Client: The target is a response regulator from Kiloniella, possibly a single domain of it: MADILLAEDDDNLRYYLCRALERAGHNVISASNGQEAEETLSFHRFDLVLTDVVMPEKGGLELARIARYHQPEIKIMFITGFSGILMEEKDPSFKSDIVLSKPFHLRDLIDEVNKVVL

The starting minibinder is: NPPFDEEFEDEEDLLFYLFQVLIVYEPRGEPELQRAFLRYLEEKGLLPELEDIPEHLRENYKRVLEEVRAQ

Predicted complex (target, then binder):
């Protein structure tokens, strides 16, 4: 069981992601944009930030930096609409973080989350 | 790469995968991927009913499906 911040701007994707993570036994607080996610980080501690790279207000890379400022050992997983190469080119410090490229199956997400948090 | 060879565990798995394919807010877009996937679903008899598609994705779903059938 882990405390997860889920940042995803599409309401339908966020619903499915949140539901799947909760059914896997995790506690999830979701955010629809980077600003909402940042505010949530101010009030809660998390084991994992699961974030889309591209979001309104603040992108996932900026959110990940903010999360690590607050919790230096927090785990980060990224979701991207394209290959993880674009993330690594923007900021090489995330080279070792897990990246899931859309489209992916919910089962693969859950497997990767469990590897990271358990 | 090769054509899709995805197996879906249930309707939720299929819909979640499809919604990811239909969302096109990235600058490059994915029209070739969208056509290939909807063609795959049609060949497999897995196309969802329009009512199962979120309202904001229905126009894109219909447009891509028309493109697939026009080919």
């Amino acid at each position: 069981m882990a405390d997860i911040l889920l940042a995803e701007d599409d309401d339908n994707l966020r619903y499915y992601l949140c539901r799947a993570l909760e059914r896997a036994g995790h506690n999830v607080i979701s955010a629809s944009n980077g600003q909402e996610a940042e505010e949530t980080l101010s009030f809660h501690r998390f084991d994992l930030v699961l974030t889309d790279v591209v979001m309104p207000e603040k992108g996932g890379l900026e959110l990940a930096r903010i999360a690590r400022y607050h919790q230096p050992e927090i785990k980060i997983m990224f979701i991207t609409g394209f290959s993880g190469i674009l993330m690594e080119e923007k900021d090489p410090s995330f080279k070792s973080d897990i990246v899931l490229s859309k489209p992916f199956h919910l089962r693969d997400l859950i497997d990767e989350v469990n590897k990271v948090v358990l | 790469n090769p054509p899709f060879d995805e197996e879906f565990e249930d309707e939720e798995d299929l819909l979640f995968y499809l919604f990811q394919v239909l969302i096109v807010y990235e600058p490059r877009g994915e029209p070739e991927l969208q056509r290939a996937f909807l063609r795959y679903l049609e060949e497999k008899g897995l196309l969802p009913e329009l009512e199962d598609i979120p309202e904001h994705l229905r126009e894109n779903y219909k447009r891509v499906l028309e493109e697939v059938r026009a080919q």

Consultant: All structures and binding effects here, however plausible, are computed rather than measured.

Client: The first step makes the binder substitutions D5N, in a loop, and A36E, in helix 2. What do the original residues touch?

Consultant: Neither has a steady contact with the target. The variant ranks better and becomes the current lead, carrying both substitutions forward. N5 and E36 make no steady contact either, so the interface does not explain the gain.

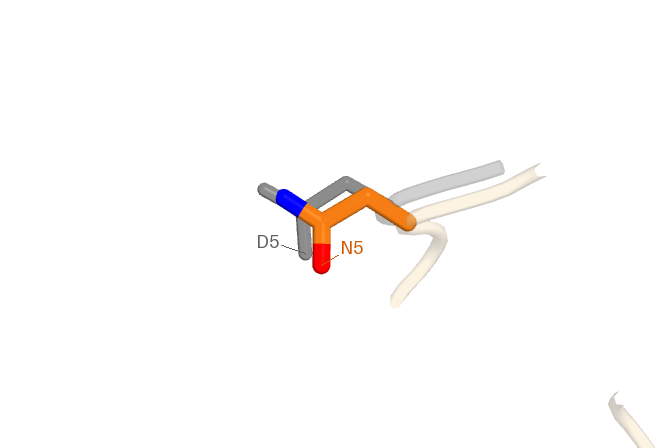
D5N, with no target residue near enough to draw; close-ups show the old side chain in gray, the new in orange and target residues in blue. Each close-up shows one of several predicted models, with close polar atoms joined by dashes; the text follows the consensus of the predictions, so the two can differ.

Client: What about Y17R with V21Y, both in helix 1?

Consultant: Binder Y17 lies against target P103, F104 and H105, and binder V21 also touches P103. The pair is predicted to bind far worse, and no reliable placement emerges. A charged arginine may suit this largely nonpolar patch poorly, or tyrosine may be too bulky at 21.

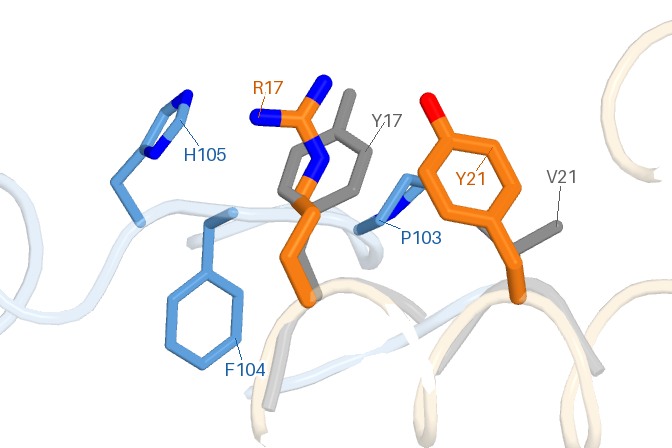
Y17R and V21Y with target P103, F104 and H105.

Client: And Y17F with F19L?

Consultant: Y17 covers that same patch, while F19, also in helix 1, rests on target N12 and Y16. The variant ranks about the same, so the current lead stays. F17 keeps the tyrosine's partners, suggesting that the ring matters more than the hydroxyl. L19 retains only target Y16, and binder Q20 loses its packing against target K102.

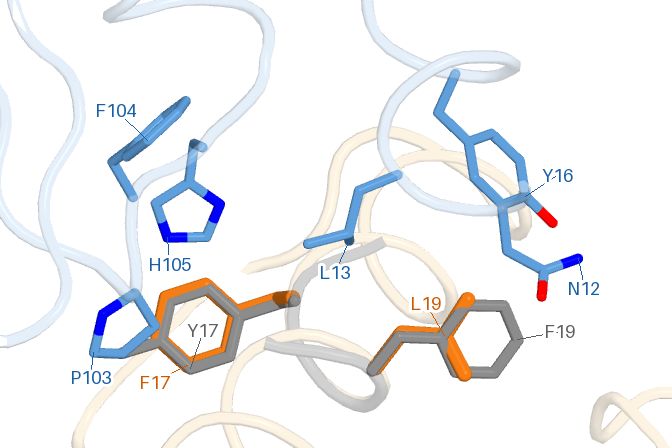
Y17F and F19L with target N12, L13, Y16 and P103 to H105.

Client: Suppose Y17F comes with P2I instead.

Consultant: Binder P2 is a loop residue with no steady target contact, and Y17 sits as before. This version underperforms in silico and is dropped. F17 again covers target P103 to H105, and I2 stays clear, so contacts offer no explanation. Losing proline might loosen the loop, but neither substitution is tested alone.

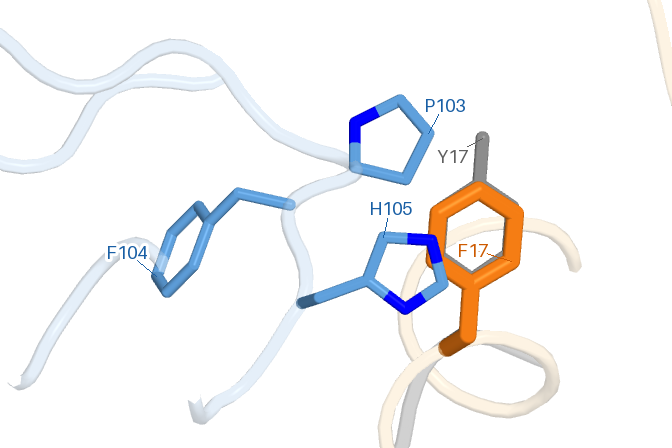
Y17F with target P103, F104 and H105.

Client: How do E7D and E9L fare, in the loop before helix 1?

Consultant: Binder E7 only grazes target H105 and R107, while E9 lies against R107 and forms a salt bridge with it. The result ranks worse than the current lead. D7 just brushes R107, and L9 still touches it but cannot pair with its charge. The lost salt bridge is a plausible cause, though the shorter D7 may contribute.

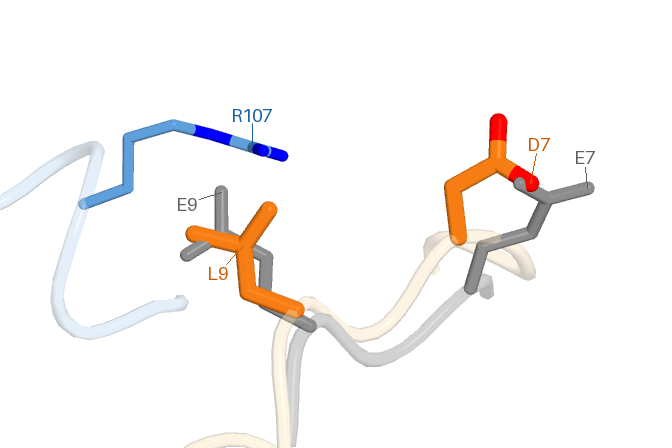
E9L and E7D with target R107.

Client: What does F16L do by itself?

Consultant: Binder F16, in helix 1, nestles among target L13, Y16, L17, F104 and L106. With leucine, the design is predicted to bind far worse. L16 no longer reaches L17 or F104. Binder Q20 gains packing against F104, but binder F19, Q20 and I23 lose their hold on target N12, K102 and L13, respectively. Leucine probably underfills this hydrophobic pocket, unsettling the neighbors too.

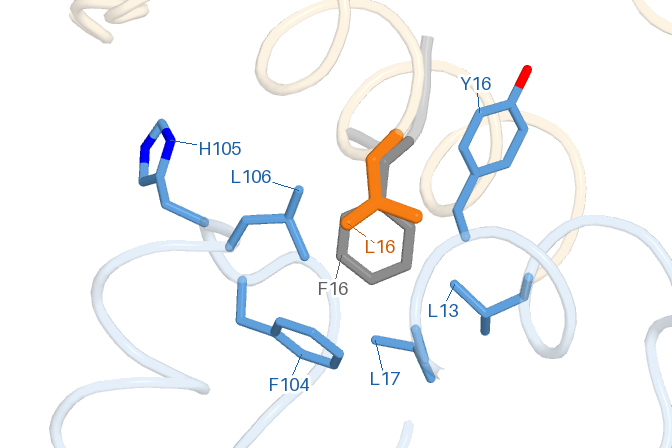
F16L with target L13, Y16, L17 and F104 to L106.

Client: Take E12R with Q20A, again in helix 1.

Consultant: Binder E12 touches target Y16 and forms salt bridges with R19 and R23. Binder Q20 fits against target L13, K102 and P103 and hydrogen-bonds to the F104 backbone. The variant ranks far worse, with no dependable bound arrangement. R12 would face like charges, and A20 cannot make that side-chain hydrogen bond. Either could be responsible.

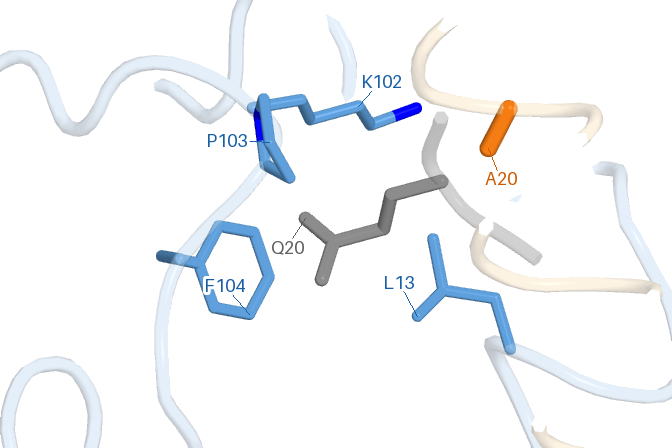
Q20A with target L13, K102, P103 and F104.

Client: And F8M combined with F16L?

Consultant: Binder F8 leans on target H105 from the loop, and F16 fills the hydrophobic pocket. The combination underperforms badly in silico, leaving its position on the target uncertain. F16L alone already brings a large loss, so this says little about methionine at 8.

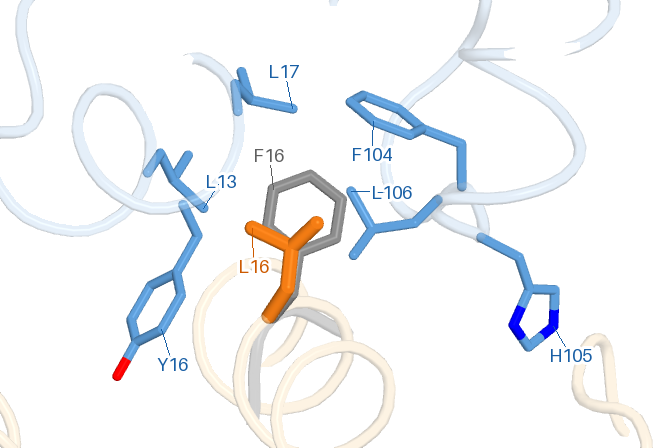
F16L with target L13, Y16, L17 and F104 to L106.

Client: What happens with D13E and Q20E?

Consultant: Binder D13, in helix 1, touches and hydrogen-bonds to target H105 and forms a salt bridge with R107. Q20 has its hydrogen bond to the target F104 backbone. Predicted binding is far worse, and the complex cannot be modelled with confidence. E13 may be too long for the aspartate's interactions, while E20 removes an amide donor and puts a charge in a snug site. Their effects cannot be separated.

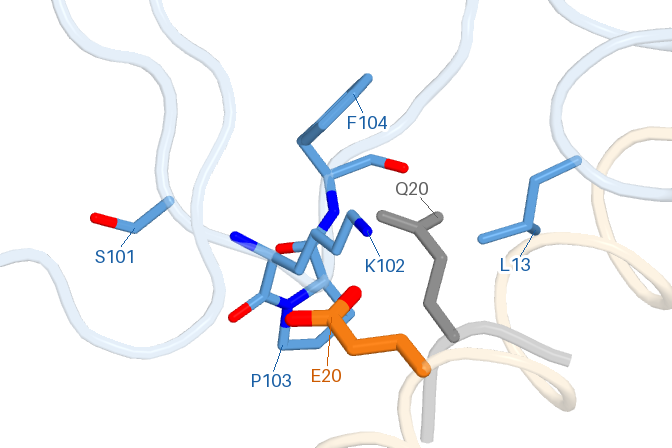
Q20E, laid onto the earlier design's pose, with target L13 and S101 to F104.

Client: How about F19Q alone?

Consultant: Binder F19 rests on target N12 and Y16. The substitution outperforms the current lead in silico and is carried forward. Q19 only skims target N12, L13 and Y16. Elsewhere, binder R28 gains a hydrogen bond to the target K102 backbone, and binder E6 stops packing against H105. The gain may come from a small shift in seating rather than from glutamine's own contacts.

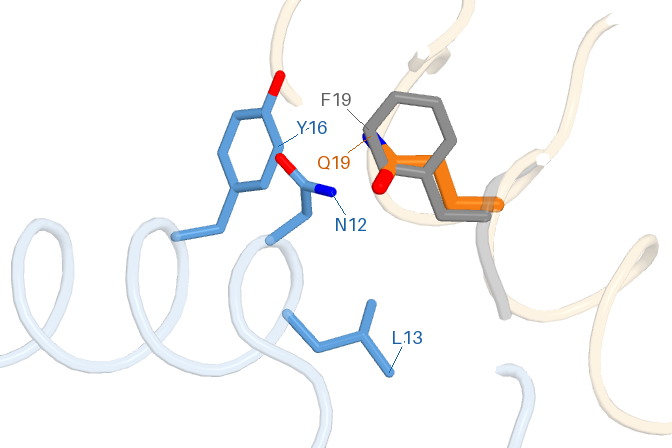
F19Q with target N12, L13 and Y16.

Client: Then Q19F with I23M?

Consultant: Q19 makes only those light contacts, and binder I23, a turn further along helix 1, touches target L13. This design ranks better and takes over as the current lead. F19 settles back on target N12 and Y16, and M23 reaches both D10 and L13, though binder E12 loses contact with L106. The design differs from the lead after the first step only by I23M, so methionine appears helpful alongside F19, perhaps through its longer, more flexible reach.

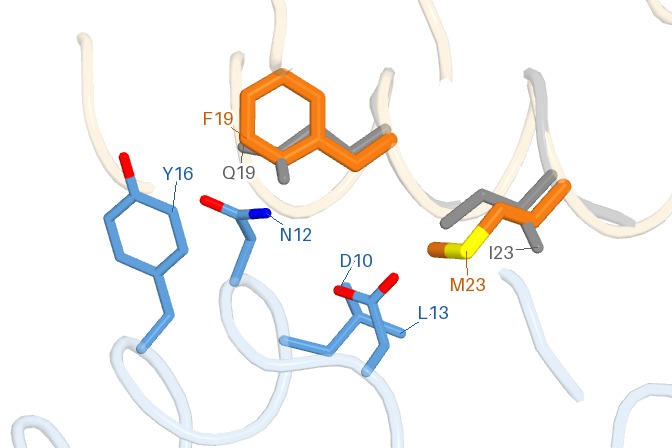
Q19F and I23M with target D10, N12, L13 and Y16.

Client: What does F19Q do with M23 in place?

Consultant: It again removes the ring lying on target N12 and Y16. This time the design ranks far worse, so F19 stays. Q19 skims the surface as before, and binder Q20 gains packing against target F104, but R28 loses the K102 backbone bond. The preference at 19 evidently depends on residue 23, possibly because together they set how the helix sits.

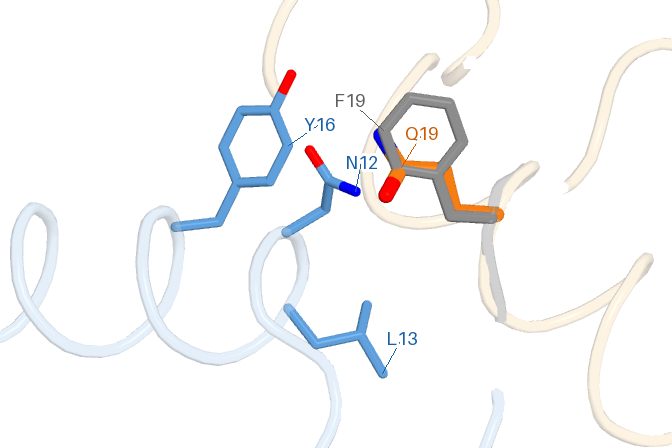
F19Q with target N12, L13 and Y16.

Client: Consider V24T in helix 1 with H56K in helix 3.

Consultant: Binder V24 sits against target G81 and K102, and binder H56 hydrogen-bonds to target D10. The pair is predicted to bind far worse. K56 forms a salt bridge with D10, but T24 merely brushes target F82. Binder F19 loses target N12, Y25 loses P103, and R28 loses its K102 backbone bond. The new charge pair apparently cannot make up for that loosening.

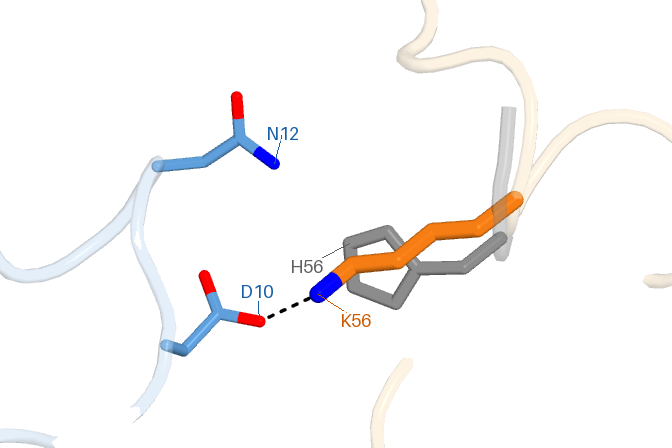
H56K with target D10 and N12.

Client: And V24T on its own?

Consultant: Starting from the same valine against target G81 and K102, it too ranks far worse. T24 has no steady target contact, binder Y25 leaves P103, and binder R28 loses both F82 and the K102 backbone bond. Threonine is about valine's size, so swapping a methyl for a hydroxyl probably spoils a nonpolar fit. This could account for the previous loss, leaving H56K unresolved.

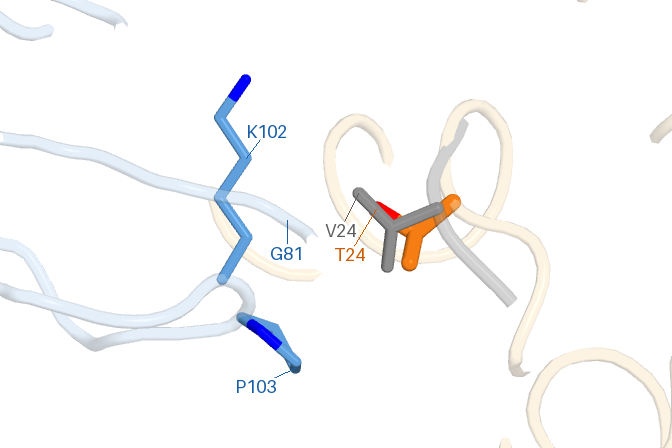
V24T with target G81, K102 and P103.

Client: What about L18F with E51K?

Consultant: Neither binder L18, in helix 1, nor E51, in a loop, touches the target steadily. The variant underperforms by a wide margin in silico. F18 and K51 also stay clear, so contacts do not explain it. The larger ring or the reversed charge might disturb the binder's own fold.

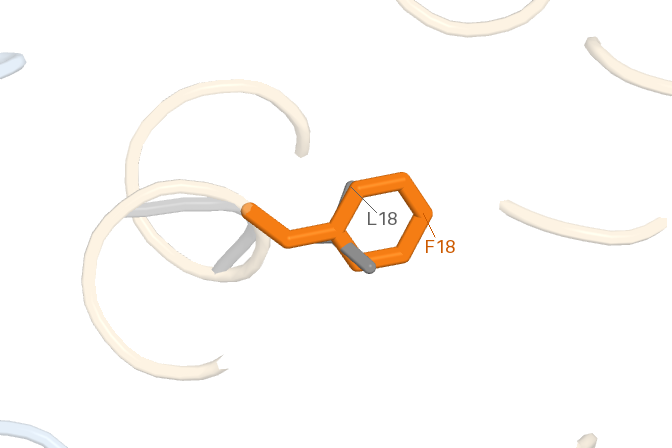
L18F, with no target residue near enough to draw.

Client: And E11Y together with F19Q?

Consultant: Binder E11, in helix 1, has no steady target contact, while F19 lies on target N12 and Y16. The design ranks worse and is not kept. Y11 makes no steady contact, Q19 grazes target N12, L13 and Y16, and binder D13 gains a hydrogen bond to the target L106 backbone. The loss is milder than with F19Q alone, so Y11 may compensate indirectly.

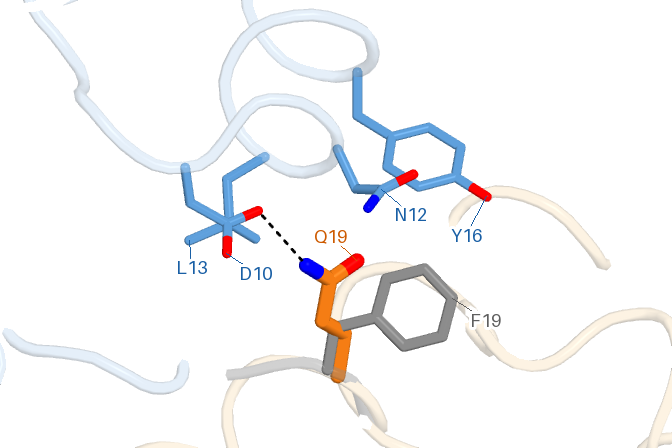
F19Q with target D10, N12, L13 and Y16.

Client: Which design is best overall?

Consultant: The one carrying D5N, A36E and I23M, with F19 restored. It ranks far better than the start, and its interface is predicted with confidence. Its sequence is: NPPFNEEFEDEEDLLFYLFQVLMVYEPRGEPELQREFLRYLEEKGLLPELEDIPEHLRENYKRVLEEVRAQ

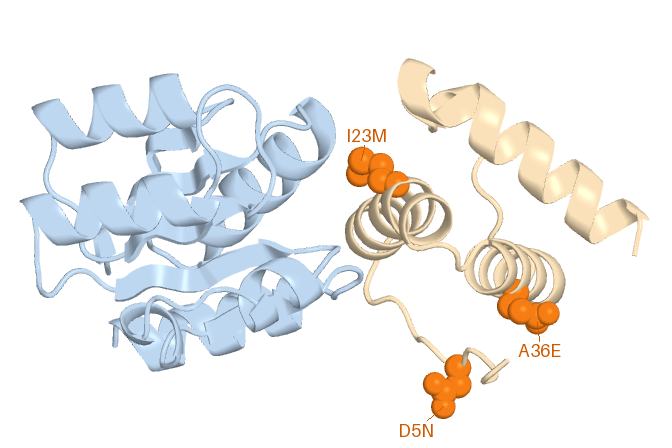
The final complex, with the target in pale blue, the binder in pale orange and side chains that differ from the start as orange spheres.

Client: So what does this target want from a binder?

Consultant: The predictions favor a helix with a nonpolar center: phenylalanine at 16 filling the pocket around target L13, L17 and F104, an aromatic ring at 17 over target P103 to H105, and valine at 24 against target G81 and K102. Methionine at 23 is favored together with phenylalanine at 19.

Around that center, they favor keeping binder E12 opposite target R19 and R23, D13 by target H105 and R107, and Q20 bonded to the target F104 backbone. A small nonpolar residue at 21 and an acid at 9 also seem worth keeping, though all these positions change only in pairs. Binder R28's bond to the target K102 backbone tends to accompany the better designs.

The clearest things to avoid are leucine at 16, threonine at 24, and glutamine at 19 alongside M23. Positive charge facing the target's arginines looks risky, and even substitutions away from the interface can lower predicted binding.